# RlpA minibinder: design notes

The target is the probable endolytic peptidoglycan transglycosylase RlpA, from Bacteria, and the binder is a 69-residue minibinder.

Target sequence: MRFFVLALVVGLTGCRTTRGSGDGLGEGLASFYGKELHGRPTASGEPFDKEAFTAAHRTLPFGACVLVTVLASGATVEVRVNDRGPFVAGRIIDVSEAAARTLGFIDAGVARVRLRRCD

Starting design, the first reference: EPEFAPTDPAENARHVLGLRARVERIREQQGPAAALREVEQFLQRYGNYLQAAGYGSLLELRDEVRRAA

Here is the predicted structure of the unmutated complex.
């Protein structure tokens, strides 16, 4: 039955959610770090700097360059992955405050985005 | 529940996701005040070991529980 494709369709696990060799990394919600997190170590060991163009991603290697595009506006920024997260269902990336400001979603707090590798 | 491993980001990620599910169960079974105490106790005990994005996720959970209370 169609309902048994749930394990297949939900494709929840890992790299099967994207075209692995392509530049697409999926679509989902983005948010940004609160300013109170400035200076706290990231998972890479680098301190979080709210003014640097950096991001948390669950699986991309540290140092990876990601293009973040807000779907509603087309606004785009490059960020470097230096942290792990976010740990909220449906959220695929958290960006620095500077990145969120450039993308124009500070006031909304979240935005739907598409991610691509910069290359 | 599993012992928190200070410098291990993957283990910290599992704990943050597990905490969210546990807090929702506590809210349903014991009410929002008990759920809030659970999040606040975890933050007080372990928050200094979490990296920036992990800590931020728990602050968001705390704020969600506070709004529901």
């Amino acid at each position: 039955m169609r309902f048994f494709v749930l394990a297949l369709v939900v494709g929840l696990t890992g790299c099967r959610t994207t075209r692995g060799s392509g530049d697409g990394l999926g679509e989902g919600l983005a948010s940004f770090y609160g300013k109170e997190l400035h200076g706290r170590p990231t998972a890479s060991g680098e301190p979080f700097d709210k003014e640097a163009f950096t991001a948390a991603h669950r699986t991309l290697p540290f140092g990876a360059c990601v293009l973040v595009t807000v779907l509603a506006s087309g606004a785009t920024v490059e960020v470097r992955v230096n942290d792990r997260g976010p740990f909220v269902a449906g959220r695929i990336i958290d960006v620095s405050e500077a990145a969120a400001r450039t993308l124009g979603f500070i006031d909304a707090g979240v935005a739907r985005v598409r991610l691509r590798r910069c290359d | 529940e599993p012992e928190f491993a200070p410098t291990d980001p993957a283990e910290n990620a599992r704990h943050v996701l597990g905490l969210r599910a546990r807090v929702e169960r506590i809210r349903e079974q014991q009410g929002p005040a008990a759920a809030l105490r659970e999040v606040e106790q975890f933050l007080q005990r372990y928050g200094n070991y979490l990296q920036a994005a992990g800590y931020g996720s728990l602050l968001e959970l705390r704020d969600e529980v506070r709004r529901a209370a």

Nothing here was measured in a laboratory: the structures and the binding effects alike are computed predictions.

## Ala13→Thr and Glu60→Lys

Ala13, on the binder's first helix, packed against the target's Phe87. Glu60, on the third helix, formed a salt bridge with the target's Arg91. This candidate changed both.

Our model estimated that Ala13→Thr with Glu60→Lys diminished binding, so the starting design stayed the reference. Neither new side chain was placed with confidence. A likely reason is charge: Lys60 would put a positive group where a negative one had paired with Arg91.

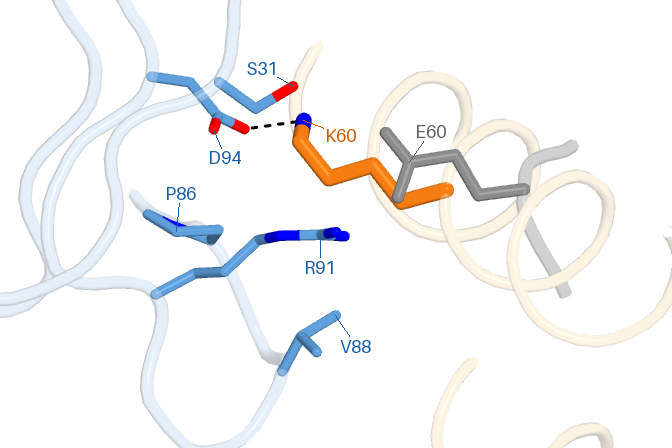
Close-up of Glu60→Lys near the target's Val88, Arg91 and Asp94, with the old side chain gray, the new one orange and the target's residues blue. Each close-up shows one of several predicted models, with close polar atoms joined by dashes; the description keeps to bonds found in a majority of the models.

## Gly56→Met and Ser57→Ile

These neighbors sit on the binder's third helix. Gly56 only grazed the target's Leu37, while Ser57 packed against Phe87.

From what the model says, Gly56→Met with Ser57→Ile likely diminishes binding, and the reference was kept. The model could not settle the new contacts. Ser57 is small, so the bulkier Ile may have crowded Phe87, though the pair was not separated.

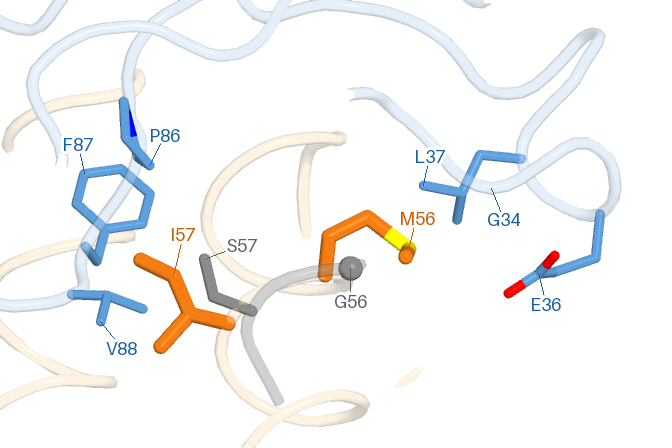
Close-up of Gly56→Met and Ser57→Ile, laid onto the earlier design's pose, with the target's Leu37 and Phe87.

## Tyr55→Val and Ser57→Arg

Tyr55, on the third helix, lay against the target's Leu37 and Arg40. Ser57 again started from its contact with Phe87.

The predicted affinity of the Tyr55→Val, Ser57→Arg variant for the target decreased, and the reference did not change. No reliable arrangement emerged for either new residue. Val is smaller than Tyr and has no ring, so it probably covered less of Leu37 and Arg40.

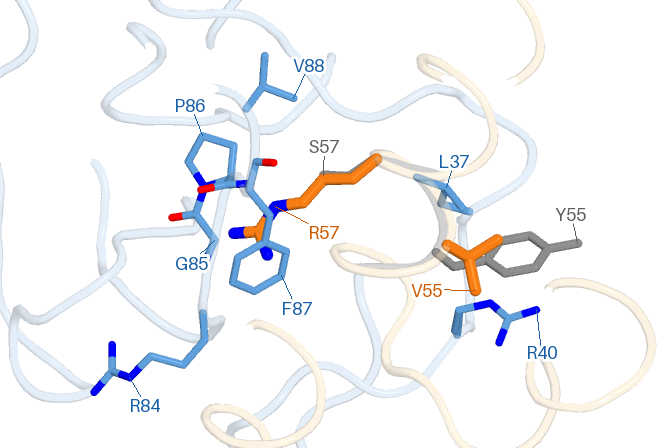
Close-up of Tyr55→Val and Ser57→Arg, laid onto the earlier design's pose, with the target's Leu37, Arg40 and Phe87.

## Arg20→Asn, Ala52→Leu and Ala53→Met

Arg20, on the first helix, made only slight contact with the target's Phe87 and Val88. On the third helix, Ala52 packed on Tyr33 and Arg40 and shared a backbone-to-backbone hydrogen bond with Pro41. Ala53 packed on Tyr33, and its backbone hydrogen-bonded to Asp83.

Once this triple variant is considered, predicted binding is expected to decrease relative to the reference, which stayed in place. The new contacts were unresolved. Leu and Met are both much larger than Ala, and may have been too bulky for this close-packed stretch.

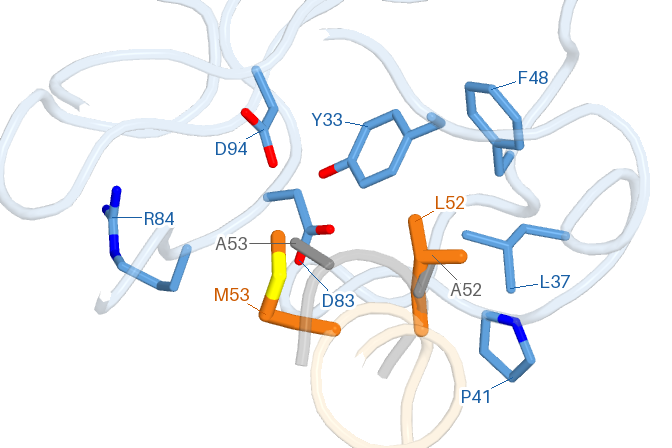
Close-up of Ala52→Leu and Ala53→Met with the target's Tyr33, Pro41, Phe48 and Asp83.

## Gly47→Leu and Leu50→Ala

Gly47, on the second helix, and Leu50, in the loop after it, each used their backbone to hydrogen-bond to the target's Arg40.

Modeling suggested that, upon Gly47→Leu and Leu50→Ala, the binder lost affinity for the target. The reference stood. The new residues had no dependable placement, and because the original contacts came from the backbone, the side-chain swaps do not directly explain the result.

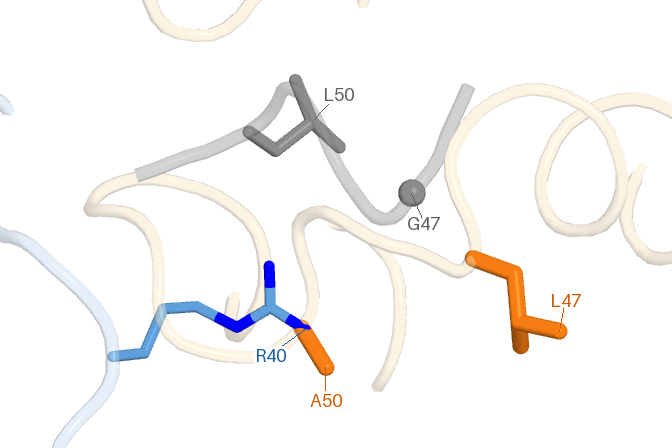
Close-up of Gly47→Leu and Leu50→Ala, laid onto the earlier design's pose, with the target's Arg40.

## Ala13→Tyr and Gln51→Thr

Ala13 still offered only a small contact to the target's Phe87. Gln51, in the loop before the third helix, packed on Thr42 and Ala43, and its side chain hydrogen-bonded to the backbone of Arg84.

Our model estimated that Ala13→Tyr with Gln51→Thr greatly boosted binding, and this variant became the new reference. Tyr13 packed on Arg58, Arg84, Gly85 and Phe87, with hydrogen bonds to Arg58 and the backbone of Pro86. Thr51 kept its packing but lost the bond to Arg84. Tyr's large aromatic surface probably helped, although the two changes were never tested apart.

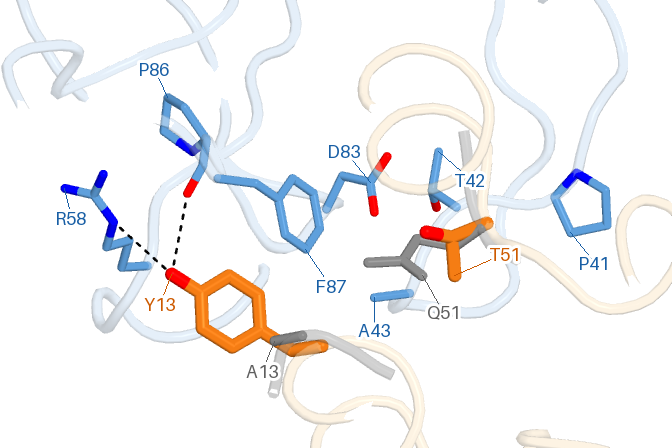
Close-up of Ala13→Tyr and Gln51→Thr with the target's Thr42, Ala43, Arg58, Pro86 and Phe87.

## Val16→Ala and Leu17→Gln

Val16 and Leu17, side by side on the first helix, both packed against the target's Phe87.

From what the model says, Val16→Ala with Leu17→Gln likely diminishes binding by a wide margin. The reference was unchanged. The new contacts could not be assigned, but the pair replaced greasy surface with a smaller side chain and a polar one, a probable poor match for Phe87.

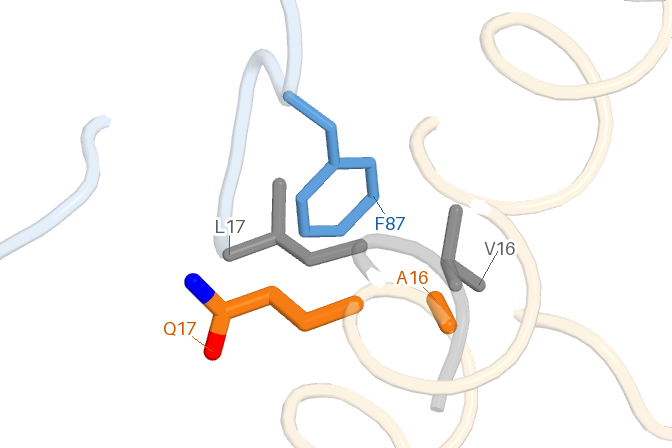
Close-up of Val16→Ala and Leu17→Gln with the target's Phe87.

## Pro6→Phe, Asp8→Asn and Ala53→Asn

Pro6 and Asp8, in the loop leading into the first helix, had no lasting contact with the target. Ala53 packed on Tyr33, with its backbone bonded to Asp83.

The predicted affinity of this triple variant for the target decreased, so it was not carried forward. Asn53 added packing on Ala56 and a side-chain hydrogen bond to Asp94, and kept the older contacts. Elsewhere, Tyr13 lost its contacts with Arg58 and its packing on Gly85, which may have outweighed that gain. The model does not show which change was responsible.

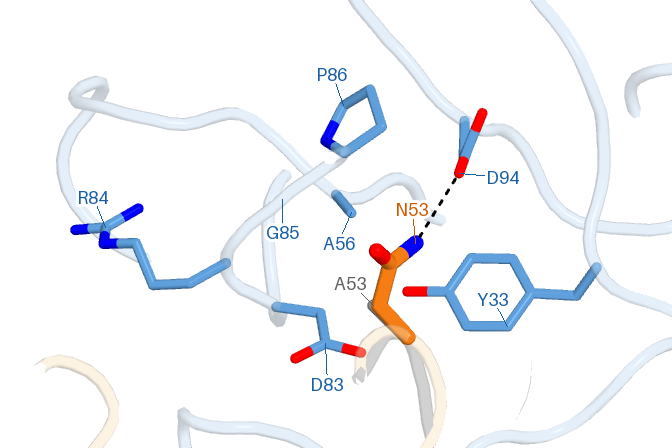
Close-up of Ala53→Asn with the target's Tyr33, Ala56, Asp83 and Asp94.

## Ala53→Asn, Gly56→His and Ala69→Leu

Ala53 started from the same contacts with Tyr33 and Asp83, and Gly56 from its slight touch on Leu37. Ala69, at the end of the chain, did not reach the target.

Once this triple variant is considered, predicted binding is expected to increase relative to the reference, and it took over that role. Asn53 again reached Ala56 and Asp94. His56 packed on Tyr33 and Leu37, and its side chain hydrogen-bonded to the backbone of Phe32. Leu69 made no steady contact. The added polar bonds are a plausible reason, with credit shared across the set.

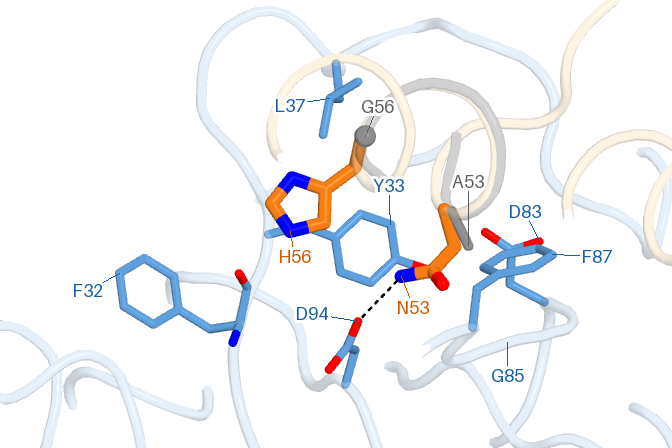
Close-up of Ala53→Asn and Gly56→His with the target's Phe32, Tyr33, Leu37 and Asp94.

## Leu17→Tyr, Leu50→Asp and Tyr55→Gln

Leu17 packed on the target's Phe87, Leu50 held Arg40 through its backbone, and Tyr55 covered Leu37 and Arg40.

Modeling suggested that, upon these three changes, the binder lost a great deal of affinity for the target. The reference remained. None of the replacements had a trustworthy position. Gln55 lacks an aromatic ring, so weaker cover over Leu37 and Arg40 may have contributed.

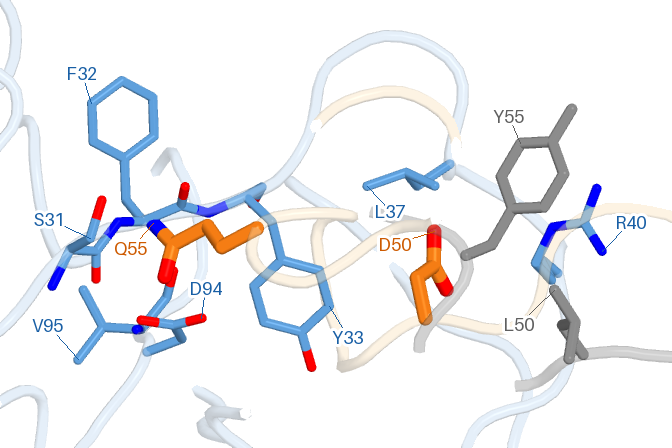
Close-up of Leu50→Asp and Tyr55→Gln, laid onto the earlier design's pose, with the target's Leu37 and Arg40.

## Tyr13→Asp and Asn53→Val

In the reference, Tyr13 lay among Arg58, Arg84, Gly85 and Phe87, with hydrogen bonds to Arg58 and the backbone of Pro86. Asn53 touched Tyr33 and Ala56 and bonded to Asp83 and Asp94.

Our model estimated that Tyr13→Asp with Asn53→Val strongly diminished binding, leaving the reference as it was. The new contacts stayed undefined. Asp13 has no ring to set against Phe87, and Val53 has no polar group for Asp94; either loss could matter.

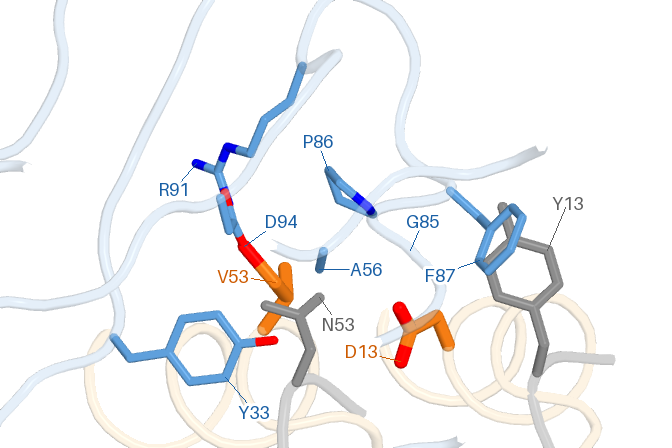
Close-up of Tyr13→Asp and Asn53→Val with the target's Tyr33, Phe87 and Asp94.

## Gly47→Glu, Leu50→Asp and Asn53→Thr

Gly47 and Leu50 both held the target's Arg40 through their backbones, while Asn53 kept its bonds to Asp83 and Asp94.

From what the model says, this triple change likely diminishes binding severely. The reference held. No clear contacts could be read for the new residues. Thr can also hydrogen-bond, but it is shorter than Asn and may not have reached Asp94.

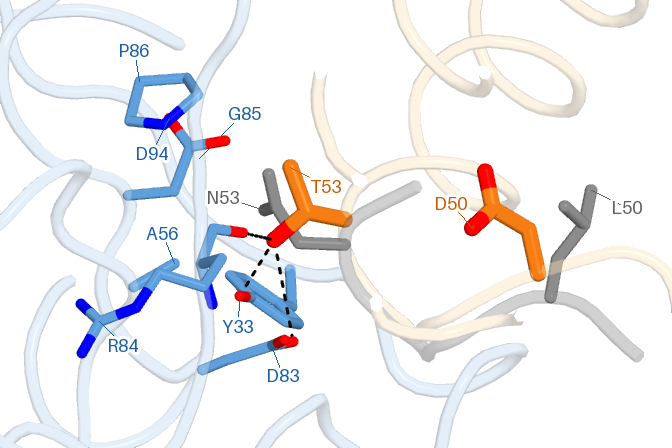
Close-up of Leu50→Asp and Asn53→Thr with the target's Tyr33, Asp83 and Asp94.

## Leu50→Arg and Asn53→Leu

The starting contacts were again Leu50's backbone bond to the target's Arg40 and Asn53's contacts with Tyr33, Ala56, Asp83 and Asp94.

The predicted affinity of the Leu50→Arg, Asn53→Leu variant for the target decreased sharply, and the reference was retained. Its new contacts were uncertain. Leu53 is close to Asn in size but cannot hydrogen-bond through its side chain, a likely handicap beside Asp94.

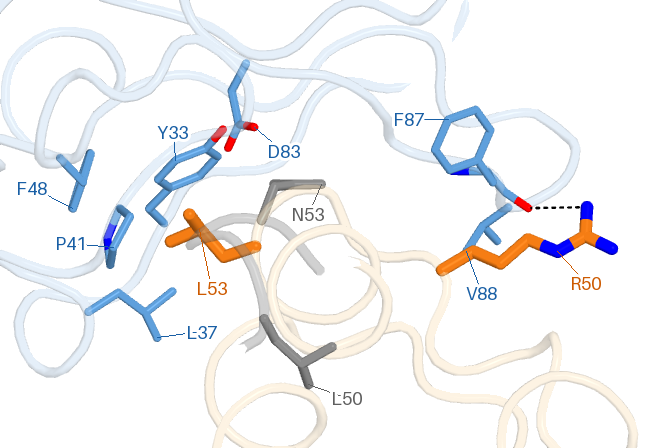
Close-up of Leu50→Arg and Asn53→Leu with the target's Tyr33, Phe48 and Asp83.

## Leu50→Val, Ala52→Gly and Asn53→Asp

Leu50 and Asn53 had the contacts just described. Ala52 packed on the target's Tyr33, Arg40 and Phe48 and kept its backbone pairing with Pro41.

Once this triple variant is considered, predicted binding is expected to decrease greatly relative to the reference, which was not replaced. The model gave no firm contacts. Asp53 would bring a negative charge towards Asp83 and Asp94, so repulsion is a reasonable suspect.

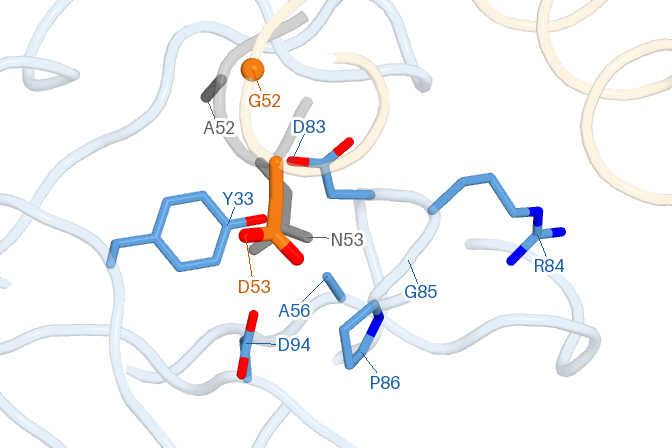
Close-up of Ala52→Gly and Asn53→Asp with the target's Tyr33, Asp83 and Asp94.

## Pro6→Phe and His15→Ala

Pro6, in the leading loop, and His15, on the first helix, had no steady contact with the target.

Modeling suggested that, upon Pro6→Phe and His15→Ala, the binder gained affinity for the target, and this variant became the reference. Phe6 and Ala15 made no steady contact either, so the interface does not explain the gain.

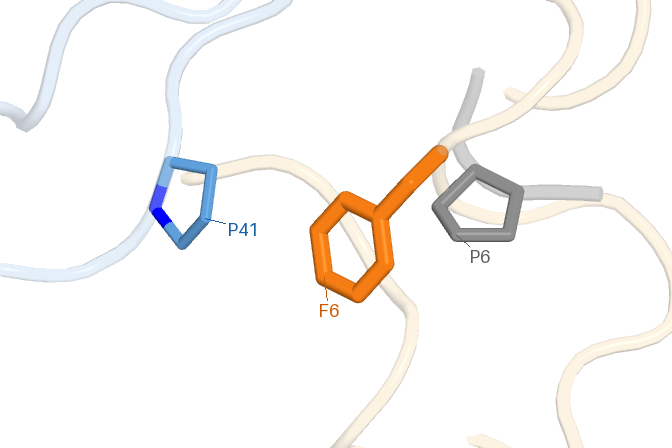
Close-up of Pro6→Phe with the target's Pro41.

## Tyr13→Asn and Asn53→Ser

In the new reference, Tyr13 packed on the target's Gly85 and Phe87. Asn53 packed on Tyr33, Ala56 and Asp94, with its bonds to Asp83 and Asp94 intact.

Our model estimated that Tyr13→Asn with Asn53→Ser greatly diminished binding, and the reference was kept. Asn13 touched only Phe87. Ser53 kept Tyr33 and the backbone bond to Asp83 and bonded to the backbone of Arg84, but lost Ala56 and Asp94. Ser57 also came away from Phe87. The shorter side chains probably covered less of the target.

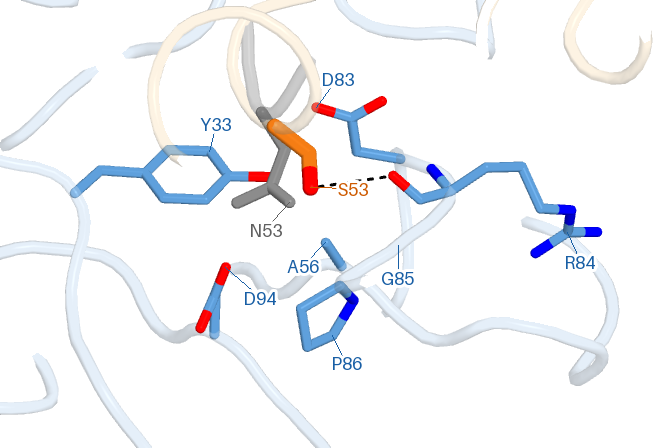
Close-up of Asn53→Ser with the target's Tyr33, Ala56, Asp83, Arg84 and Asp94.

## Leu17→His, Leu50→Phe and Leu59→Phe

Leu17 packed on the target's Phe87, Leu50's backbone bonded to Arg40, and Leu59, on the third helix, lightly touched Glu36.

From what the model says, this triple change likely diminishes binding by a large amount. The reference was not displaced. Phe59 gained packing on Glu36 and Leu37, and Asn12 gained Phe87. Against that, His17 barely met Phe87, Phe50 lost its backbone bond, and Pro9 and Ser57 lost their packing. The more polar His was probably a poorer partner for Phe87 than Leu.

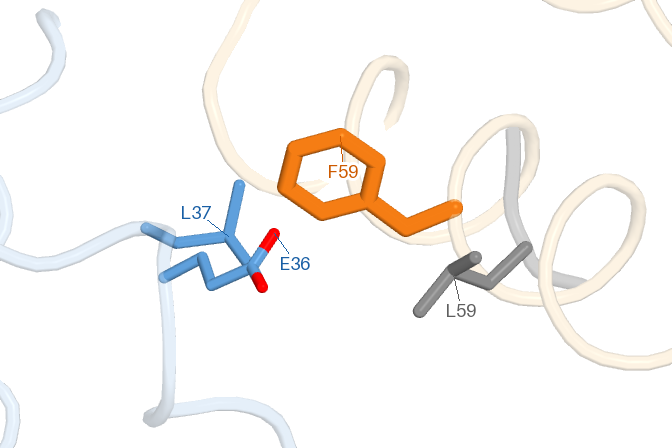
Close-up of Leu59→Phe with the target's Glu36 and Leu37.

## Phe6→Ile, Pro9→Asp and Leu17→Gln

Phe6 had no steady contact. Pro9, on the first helix, packed on the target's Ala43, and Leu17 on Phe87.

The predicted affinity of this triple variant for the target fell steeply, and the reference stayed. Ile6 still made no steady contact. Asp9 gained a salt bridge with Arg84, and Gln17's side chain bonded to the backbone of Phe87. Yet the packing of Leu17 and Ser57 on Phe87 was lost, along with Leu50's bond to Arg40. Polar Gln17 likely could not replace Leu's greasy contact.

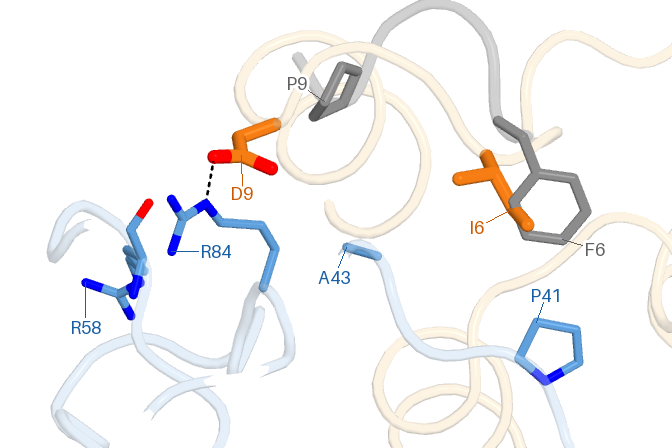
Close-up of Phe6→Ile and Pro9→Asp, with the old binder laid onto the new pose, and the target's Pro41, Ala43 and Arg84.

## Thr51→Ser and His56→Glu

Thr51 packed on the target's Thr42 and Ala43. His56 packed on Tyr33 and Leu37 and bonded to the backbone of Phe32.

Once the Thr51→Ser, His56→Glu variant is considered, predicted binding is expected to decrease markedly relative to the reference. Ser51 kept both contacts. Glu56 kept only Leu37 and sat near Asp94, where two negative charges probably repelled each other.

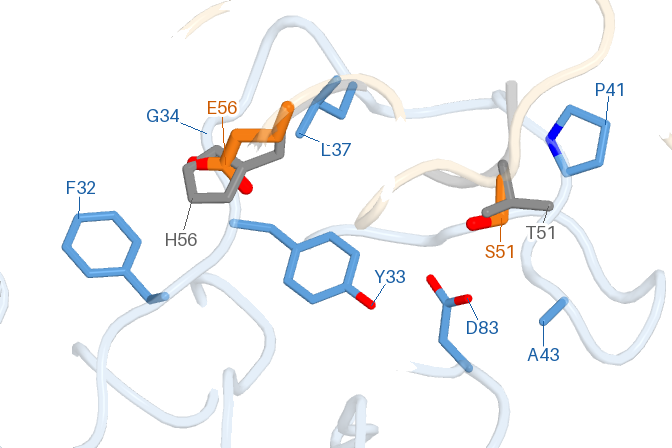
Close-up of Thr51→Ser and His56→Glu with the target's Phe32, Tyr33, Leu37 and Ala43.

## The best design

The best design overall was the Pro6→Phe, His15→Ala variant, which also carried Ala13→Tyr, Gln51→Thr, Ala53→Asn, Gly56→His and Ala69→Leu. It was predicted to bind far better than the starting design.

Final design: EPEFAFTDPAENYRAVLGLRARVERIREQQGPAAALREVEQFLQRYGNYLTANGYHSLLELRDEVRRAL

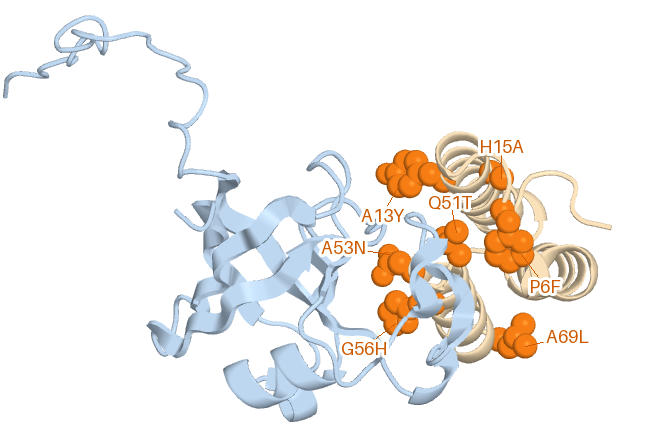
The whole final complex, with the target pale blue, the binder pale orange and the side chains that differ from the start shown as orange spheres.

## What this target wants from a binder

The predictions favor a greasy, partly aromatic patch against the target's Phe87. Tyr suited position 13, while Asp and Asn there came with large predicted losses. Val16 and Leu17 were best left alone; every candidate that changed Leu17 fared much worse, always alongside other changes. Ser57 seemed to need to stay small.

On the third helix, Asn53 was the best-supported choice, since it reached Asp94 while its backbone held Asp83. Val, Thr, Leu, Asp and Ser all fared much worse there, each in combination. Asn53 also appeared in one losing set, so it was no guarantee. His56 suited the spot by Phe32, Tyr33 and Leu37. The predictions advise against acids at 53 and 56, close to the target's own acids.

Around Arg40, the model favored keeping Gly47, Leu50 and Tyr55, plus a small Ala52. Every change tried at these positions came with a loss, though none was tested alone. Glu60 looked worth keeping for Arg91, as did Pro9 for Ala43. Thr51 packed well, but its own share of the gain is unknown.

Positions 6, 15 and 69 changed in winning sets without steady contact, so their value remains unexplained.